Side-chain replacements in a minibinder against an Arthrobacter SRPBCC family protein

The target is an SRPBCC family protein from Arthrobacter.

Target sequence: MPWFRSKRNGPSGVPSLFTVRNSRVVPAEPHAVWNLIRPAEKARLLNSDIVQTFSAPAQPEVGGAIECFLAVVDGEEQFSAIVVLEEIENRLAVVRNWGSHDPLSRQEYHLAPSGEGTELTLISFFSHGPDAPVSLEKHQAGHHAWNEEYLTAVERYFTGV

Starting binder sequence: RRRRQRRRIAAILRRGMKLVRQAEREGIDPEEVEELKEEFEAIEEDLDDEDGDFDDEEFEEMFDDVMRIFIELFKLFFRALR

The two are predicted to dock like this:
């Protein structure tokens, strides 16, 4: 009796990869910006919803730390993490995002000197398919908004407003 | 690059197993920790399968699975600290 393997194709189409990009010149030199955005424990300075962080290992290792976040939003605990894929101090961080209910996404943080400040560029990579719960436009807008909020938080930190 | 993806999942597994051993030493919820340990070990066996030449979608599923298990382990540590 022959054994038969059947694979069911679930989605109506294959997800595609998309990117969004946001940049801002912030009024701090790259070293200062880097020390604010790395490591993950600093995220509490940029997002007051984050109440606790955890890293494995406790000290960042090049190319592999797992950094976890606990946020409380409207009384609900939300857990998320990043896997640090690459870091070049003062220049580049590449992470893979993971959330309890989110699609997997990649985020890049690029720092370049710009006058006396830093051009901080966020590049988000995410997948989107025809069975996604929202339109591609809304998905892209969500990433743009998150990136802009992040850039605003960094800028505010250094300007003190 | 499938060799890079394989190495990344293996690294997450190693970190997860280090945390499992820490949780065992600290006596954190031993029944739940044992279940998470078994889930990590099952993925490790799949990753080590010489016949397993995973495509990108399969690596994405493995990554999602190891991260889900890792976050469940993280939750146990936070509950123990409270």
């Amino acid at each position: 009796m022959p054994w038969f393997r059947s694979k069911r194709n679930g989605p109506s189409g294959v997800p595609s990869l998309f990117t969004v990009r946001n940049s801002r010149v912030v009024p701090a030199e790259p070293h200062a910006v880097w020390n604010l955005i790395r490591p993950a424990e600093k995220a509490r300075l940029l997002n007051s919803d984050i109440v606790q962080t955890f890293s494995a290992p406790a000290q960042p290792e090049v190319g592999g730390a797992i950094e976890c976040f606990l946020a409380v939003v409207d009384g609900e605990e939300q857990f998320s993490a990043i896997v640090v894929l690459e870091e070049i101090e003062n220049r580049l961080a590449v992470v893979r995002n993971w959330g309890s209910h989110d699609p997997l996404s990649r985020q890049e943080y690029h720092l370049a000197p710009s006058g006396e400040g830093t051009e901080l560029t966020l590049i988000s990579f995410f997948s989107h398919g025809p069975d996604a719960p929202v339109s591609l436009e809304k998905h892209q807008a969500g990433h743009h908004a998150w990136n802009e909020e992040y850039l605003t938080a960094v800028e505010r930190y250094f300007t003190g407003v | 690059r499938r060799r890079r993806q394989r190495r990344r999942i293996a690294a997450i597994l190693r970190r997860g197993m280090k945390l499992v051993r820490q949780a065992e030493r600290e006596g954190i919820d031993p029944e739940e920790v044992e279940e998470l340990k078994e889930e990590f070990e099952a993925i490790e066996e799949d990753l080590d399968d010489e016949d397993g030449d995973f495509d990108d979608e399969e690596f994405e599923e493995m990554f999602d699975d190891v991260m889900r298990i890792f976050i469940e382990l993280f939750k146990l540590f936070f509950r123990a600290l409270r």

Every structure and effect on binding described here comes from a structure prediction model, and is a plausible estimate rather than a measurement.

The first step pairs R15F in the binder's helix 1 with D64V in helix 3, and is predicted to weaken binding. In the starting design, R15 lies against target A56, P57, G64 and I66, forms a salt bridge with target E61 and hydrogen-bonds to the backbone of G64. Binder D64 hydrogen-bonds to target W98. Neither new side chain can make these polar interactions, and the model finds no reliable placement for the variant. Either replacement could be responsible, and the starting design remains the running best.

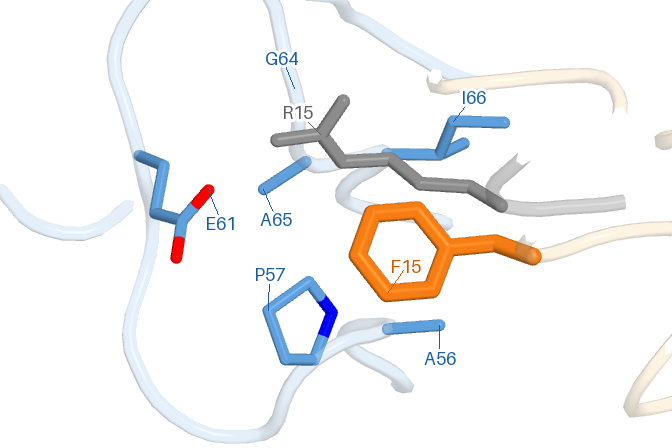
R15F, with the old side chain in gray, the new one in orange, and target A56, P57, E61, G64, A65 and I66 in blue. Here and below, any dashes link polar atoms that lie close in one sampled model; the text goes by what most predictions agree on, which may be fewer bonds.

F70M, in helix 3, is disfavored by the calculation. The phenylalanine rests on a nonpolar patch formed by target A56, I66 and C68, whereas with methionine the binding arrangement becomes uncertain. Both residues are hydrophobic, so the patch may prefer a broad, rigid ring to a flexible chain.

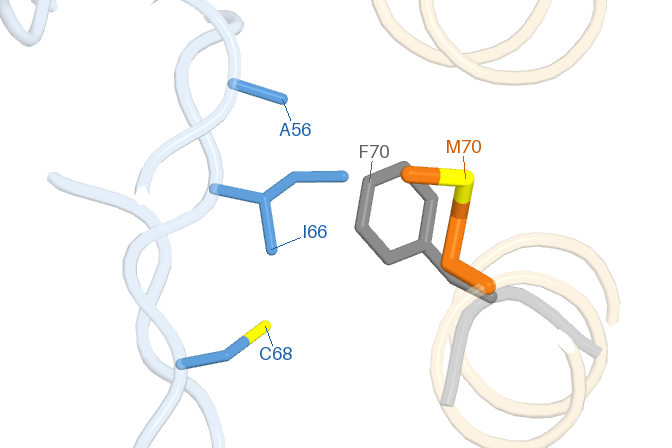
F70M beside target A56, I66 and C68.

R68Y, also in helix 3, is predicted to strengthen binding and gives a new running best. Like the arginine, the tyrosine lies against target W98, but its aromatic ring may be a better partner for the indole. Further contacts appear elsewhere: binder R8 hydrogen-bonds to the backbone of target L85, binder D64 forms a salt bridge with target R96, and binder I71 reaches target A81.

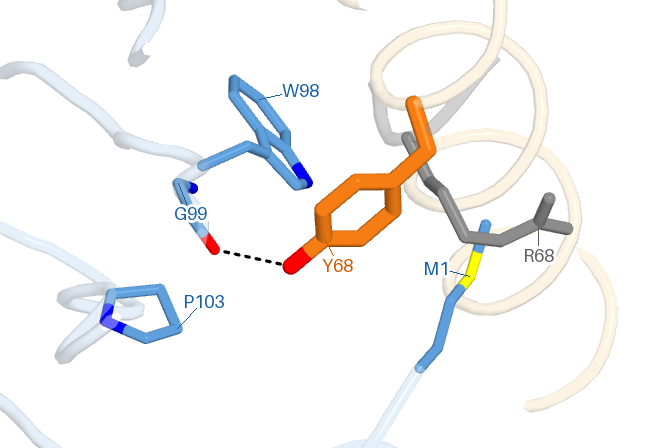
R68Y with target M1, W98, G99 and P103.

Together, the helix 3 replacements E60R and K75Y are predicted to be strongly deleterious. In the running best, E60 forms a salt bridge with target R96 and K75 leans on target F79; the variant yields no dependable complex. Turning an acid into a positive charge beside R96 is a likely cause, although a cost from K75Y cannot be excluded.

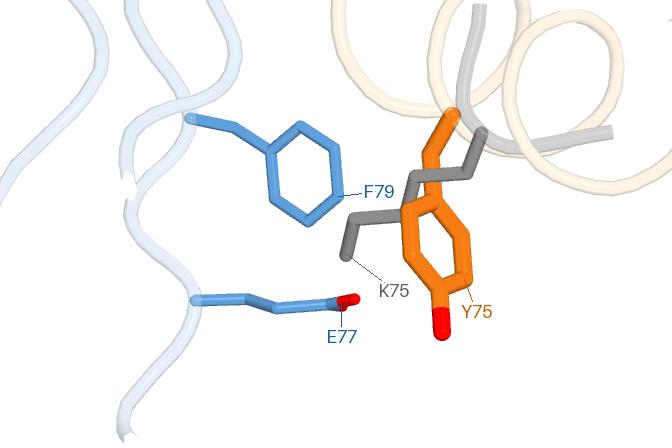
K75Y near target E77 and F79.

The calculation disfavors R8F, in helix 1, combined with Y68L. Phenylalanine cannot supply the arginine's hydrogen bond to the backbone of target L85, and leucine removes the aromatic ring from beside target W98. Both losses could matter, but the binder's position is too uncertain to show what the new side chains do.

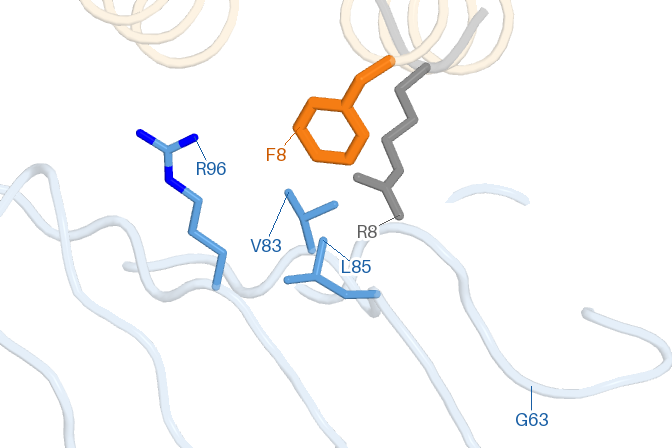
R8F among target G63, V83, L85 and R96.

E61D with F70W is predicted to be neutral, and the running best is unchanged. Binder position 61, in helix 3, makes no persistent contact with either acid in place. F70 touches target I66 and C68 in the running best, while tryptophan touches A56 and I66. Set beside the methionine result, this suggests that the patch accepts a larger side chain if it is aromatic.

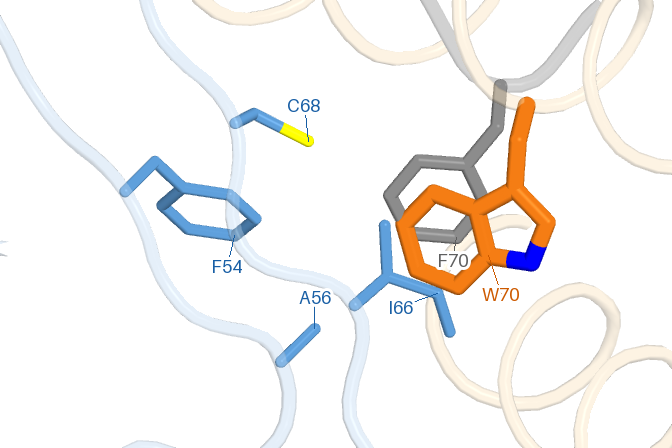
F70W with target F54, A56, I66 and C68.

F74R, in helix 3, is predicted to weaken binding. The phenylalanine sits among target F54, C68, F69 and F79, and arginine keeps these neighbors except F69. Binder R8 also loses its hydrogen bond to target L85, while binder F70 and I71 lose touch with target C68 and S80, respectively. A charged group probably pays a price for shedding water in such a nonpolar site.

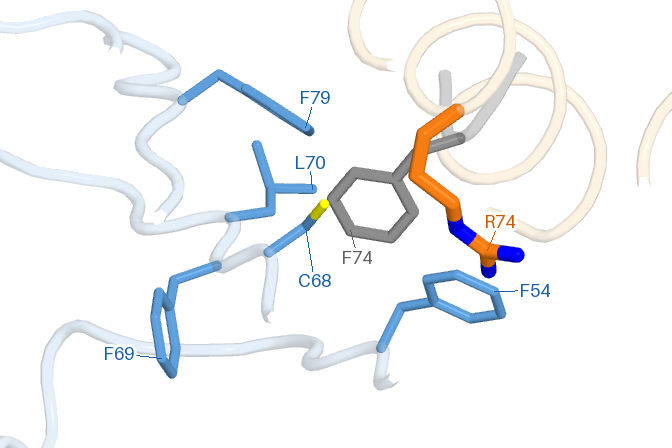
F74R among target F54, C68, F69, L70 and F79.

On its own, R8Y is disfavored by the calculation. Tyrosine still rests against target L85 but does not hydrogen-bond to its backbone. In helix 3, I71 parts from target S80 and F74 from target F69. The ring seems to give up a polar interaction without offering anything in return.

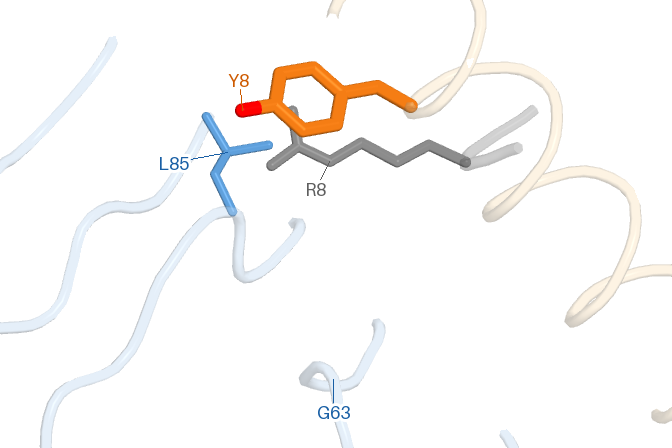
R8Y beside target G63 and L85.

The next step combines I12V in helix 1 with E60D in helix 3 and is predicted to be beneficial, so both replacements are carried forward. Each side chain loses a carbon atom yet keeps its partner: V12 touches target I66, and D60 forms the salt bridge with target R96. These unchanged contacts do not explain the gain, and neither replacement can be credited alone.

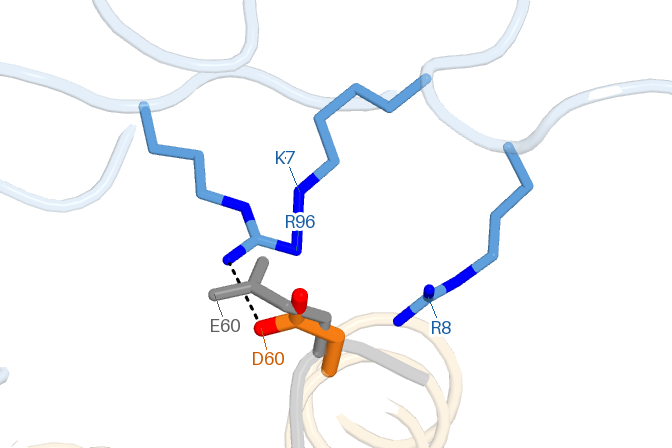
E60D with the target's K7, R8 and R96.

D60R with F70L is predicted to weaken binding greatly. Before the change, D60 pairs with target R96 and F70 covers target F54, I66 and C68; afterward, the model cannot settle on a complex. Charge repulsion at position 60 and loss of the ring at position 70 would both agree with earlier steps, though their shares cannot be separated.

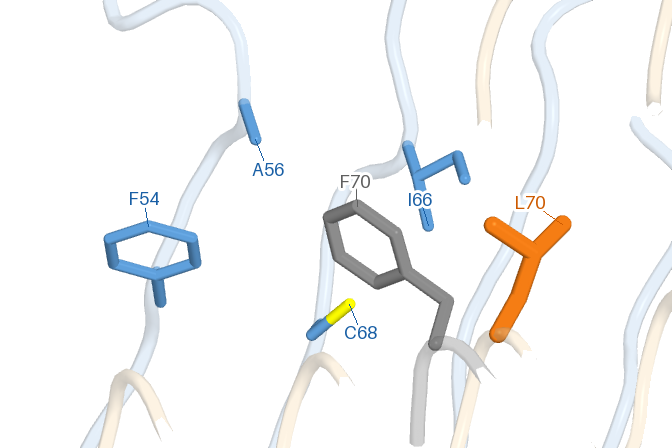
F70L beside target F54, A56, I66 and C68.

The calculation strongly disfavors Q5D in helix 1 together with I71Q in helix 3. Q5 only grazes target R96, whereas I71 is nestled against target F79, S80, A81 and W98. No trustworthy arrangement emerges for the variant. A polar amide in the largely hydrophobic setting of position 71 is the likelier culprit, but it is not tested alone.

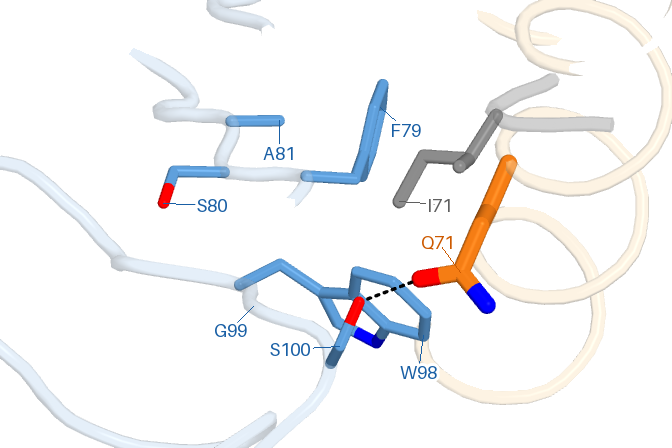
I71Q among target F79, S80, A81 and W98.

E57P and D64E, both in helix 3, are jointly predicted to be highly deleterious. E57 has no lasting contact with the target, but proline can disrupt a helix whichever way it faces. D64 bridges target R96 and W98 through a salt bridge and a hydrogen bond, a geometry that the longer glutamate might spoil. Both explanations remain conjecture, since the variant cannot be placed reliably.

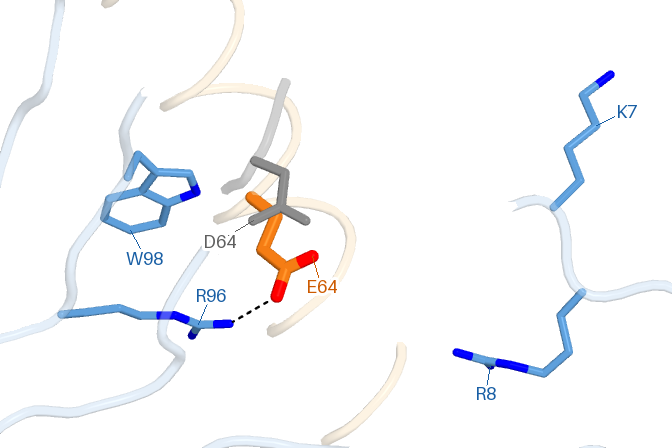
D64E with the target's K7, R8, R96 and W98.

R15H is favored by the calculation and joins the running best. Histidine keeps the contacts with target A56, P57 and I66 and the hydrogen bond to the backbone of target G64. It gives up the salt bridge with target E61 and the hydrogen bond to the A56 backbone, while binder F70 gains contact with A56. A compact polar ring may suit this site well enough to outweigh those losses, perhaps because it has less flexibility to surrender than arginine.

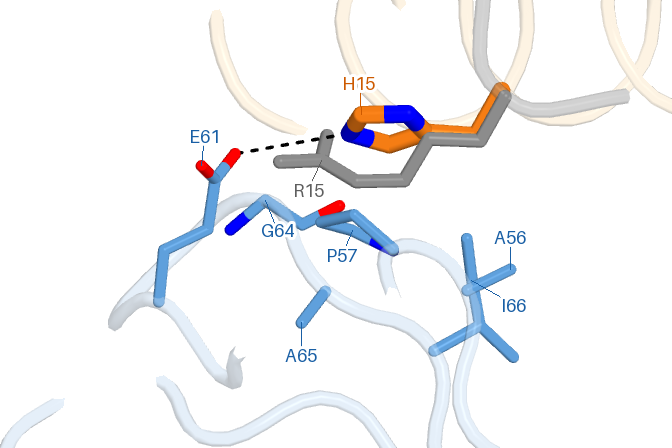
R15H among target A56, P57, E61, G64 and I66.

A11M in helix 1 with F78Y in helix 3 is predicted to strengthen binding, and both are kept. Alanine touches only target G64, while methionine extends across G64, A65, I66 and V83. At position 78, tyrosine stays against target L70 and F79 but no longer meets Q52. Binder R8 also loses contact with target G63, and binder F70 with target A56. The wider nonpolar coverage by methionine is a plausible source of the gain, although the tyrosine may contribute.

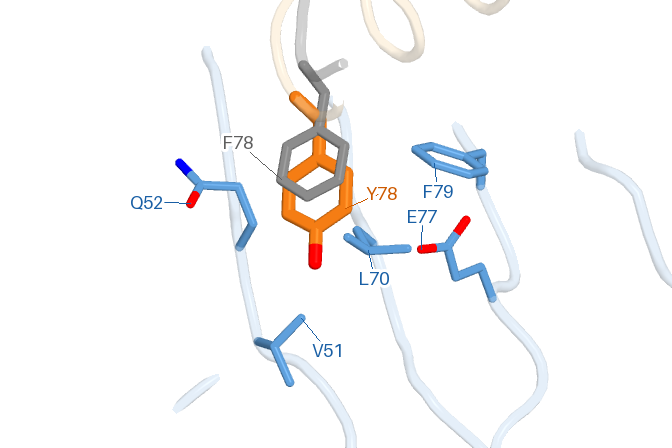
F78Y with target Q52, L70, E77 and F79.

F74R, tried again on this running best, is predicted to be strongly deleterious. F74 now contacts target Q52 and L70 as well as F54, C68, F69 and F79, and with arginine there is no convincing complex. The penalty is larger than before, possibly because a more enclosed site is less tolerant of charge.

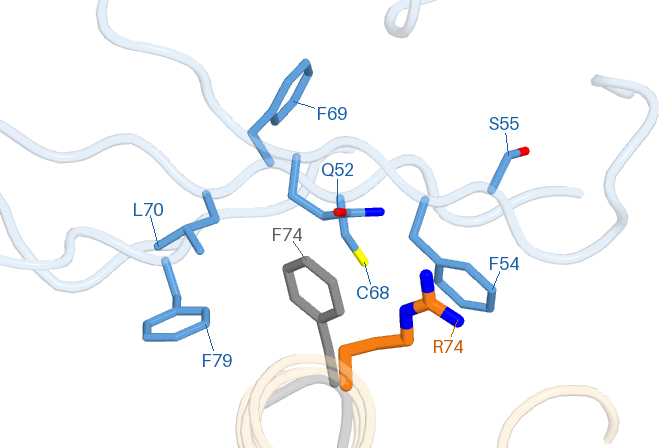
F74R laid onto the earlier design's pose, with target Q52, F54, C68, F69, L70 and F79.

A step combining E57D and M67R in helix 3 is heavily disfavored by the calculation. E57D is a conservative change at a position with no stable target partner, while M67 lies on the hydrophobic side chains of target I66, V83 and W98. Introducing a charge there is probably the main cost, though the paired replacements and the variant's uncertain placement leave this unproven.

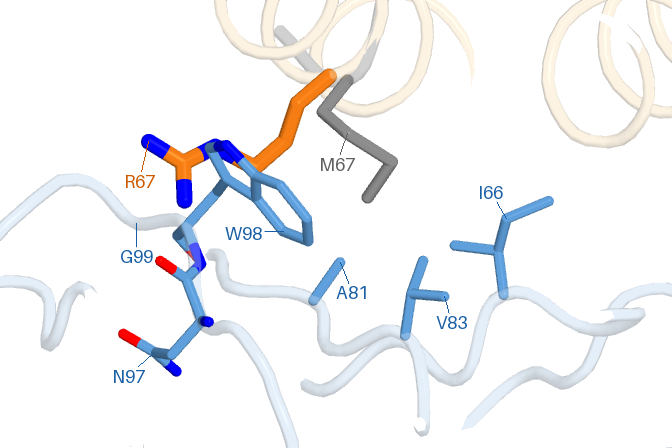
M67R laid onto the earlier design's pose, with target I66, A81, V83 and W98.

F74I is predicted to weaken binding. Of the target residues surrounding the phenylalanine, isoleucine reaches only F54, and binder F70 loses its own contact with that residue. Hydrophobic character alone appears insufficient here, as a short, branched side chain does not span the surface that the ring covers.

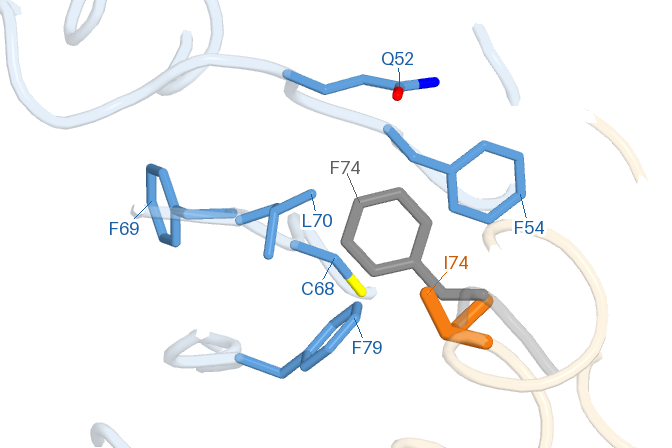
F74I among target Q52, F54, C68, F69, L70 and F79.

R8E is predicted to be neutral and is not adopted. Glutamate stays against target L85 and exchanges the backbone hydrogen bond for a salt bridge with target R96. The binder shifts, so that its H15 meets target A65 and its D60 and F63 meet target L104, while its M11 leaves target G64, A65 and I66. The gains and losses seem to cancel, which suggests that the arginine's hydrogen bond is dispensable when other interactions take its place.

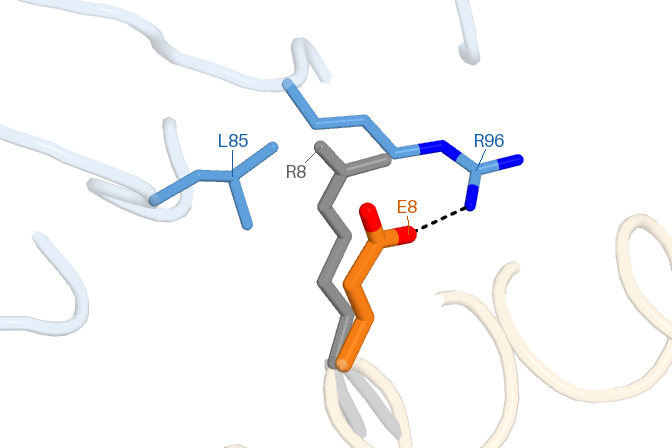
R8E with the old binder laid onto the new pose, beside target L85 and R96.

The best design overall carries A11M, I12V, R15H, E60D, R68Y and F78Y. The calculation favors it by a wide margin over the start and models its interface with confidence.

Final binder sequence: RRRRQRRRIAMVLRHGMKLVRQAEREGIDPEEVEELKEEFEAIEEDLDDEDGDFDDEEFDEMFDDVMYIFIELFKLFYRALR

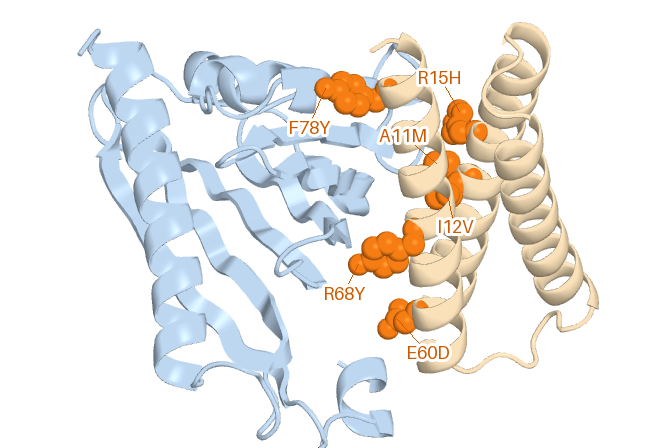
The whole final complex, with the target in pale blue, the binder in pale orange and the side chains that differ from the start as orange spheres.

The predictions favor a binder that covers the nonpolar face of the target's strands, chiefly with helix 3. At the center, they prefer phenylalanine at binder position 74, against target F54, C68 and F79, and an aromatic ring at 70, against target I66. Hydrophobic M67 and I71 continue this surface toward target W98, where tyrosine at 68 is preferred to arginine. Binder F63 and Y78 flank this core, and acids at 60 and 64, both aspartate in the best design, face target R96. Binder R79 and R82 pair with target E77, although their importance is untested.

In helix 1, the favored design has methionine at 11 and valine at 12 against target I66, histidine at 15 bonded to the backbone of target G64, and leucine at 19 on target F54. Position 8 does best with a side chain that makes a polar contact, either arginine or glutamate. The predictions argue against arginine or isoleucine at 74, methionine at 70 and tyrosine at 8. With less certainty, because the evidence comes from paired replacements, they also argue against positive charge at 60 or 67, a polar side chain at 71, replacing the aspartate at 64, and proline within helix 3.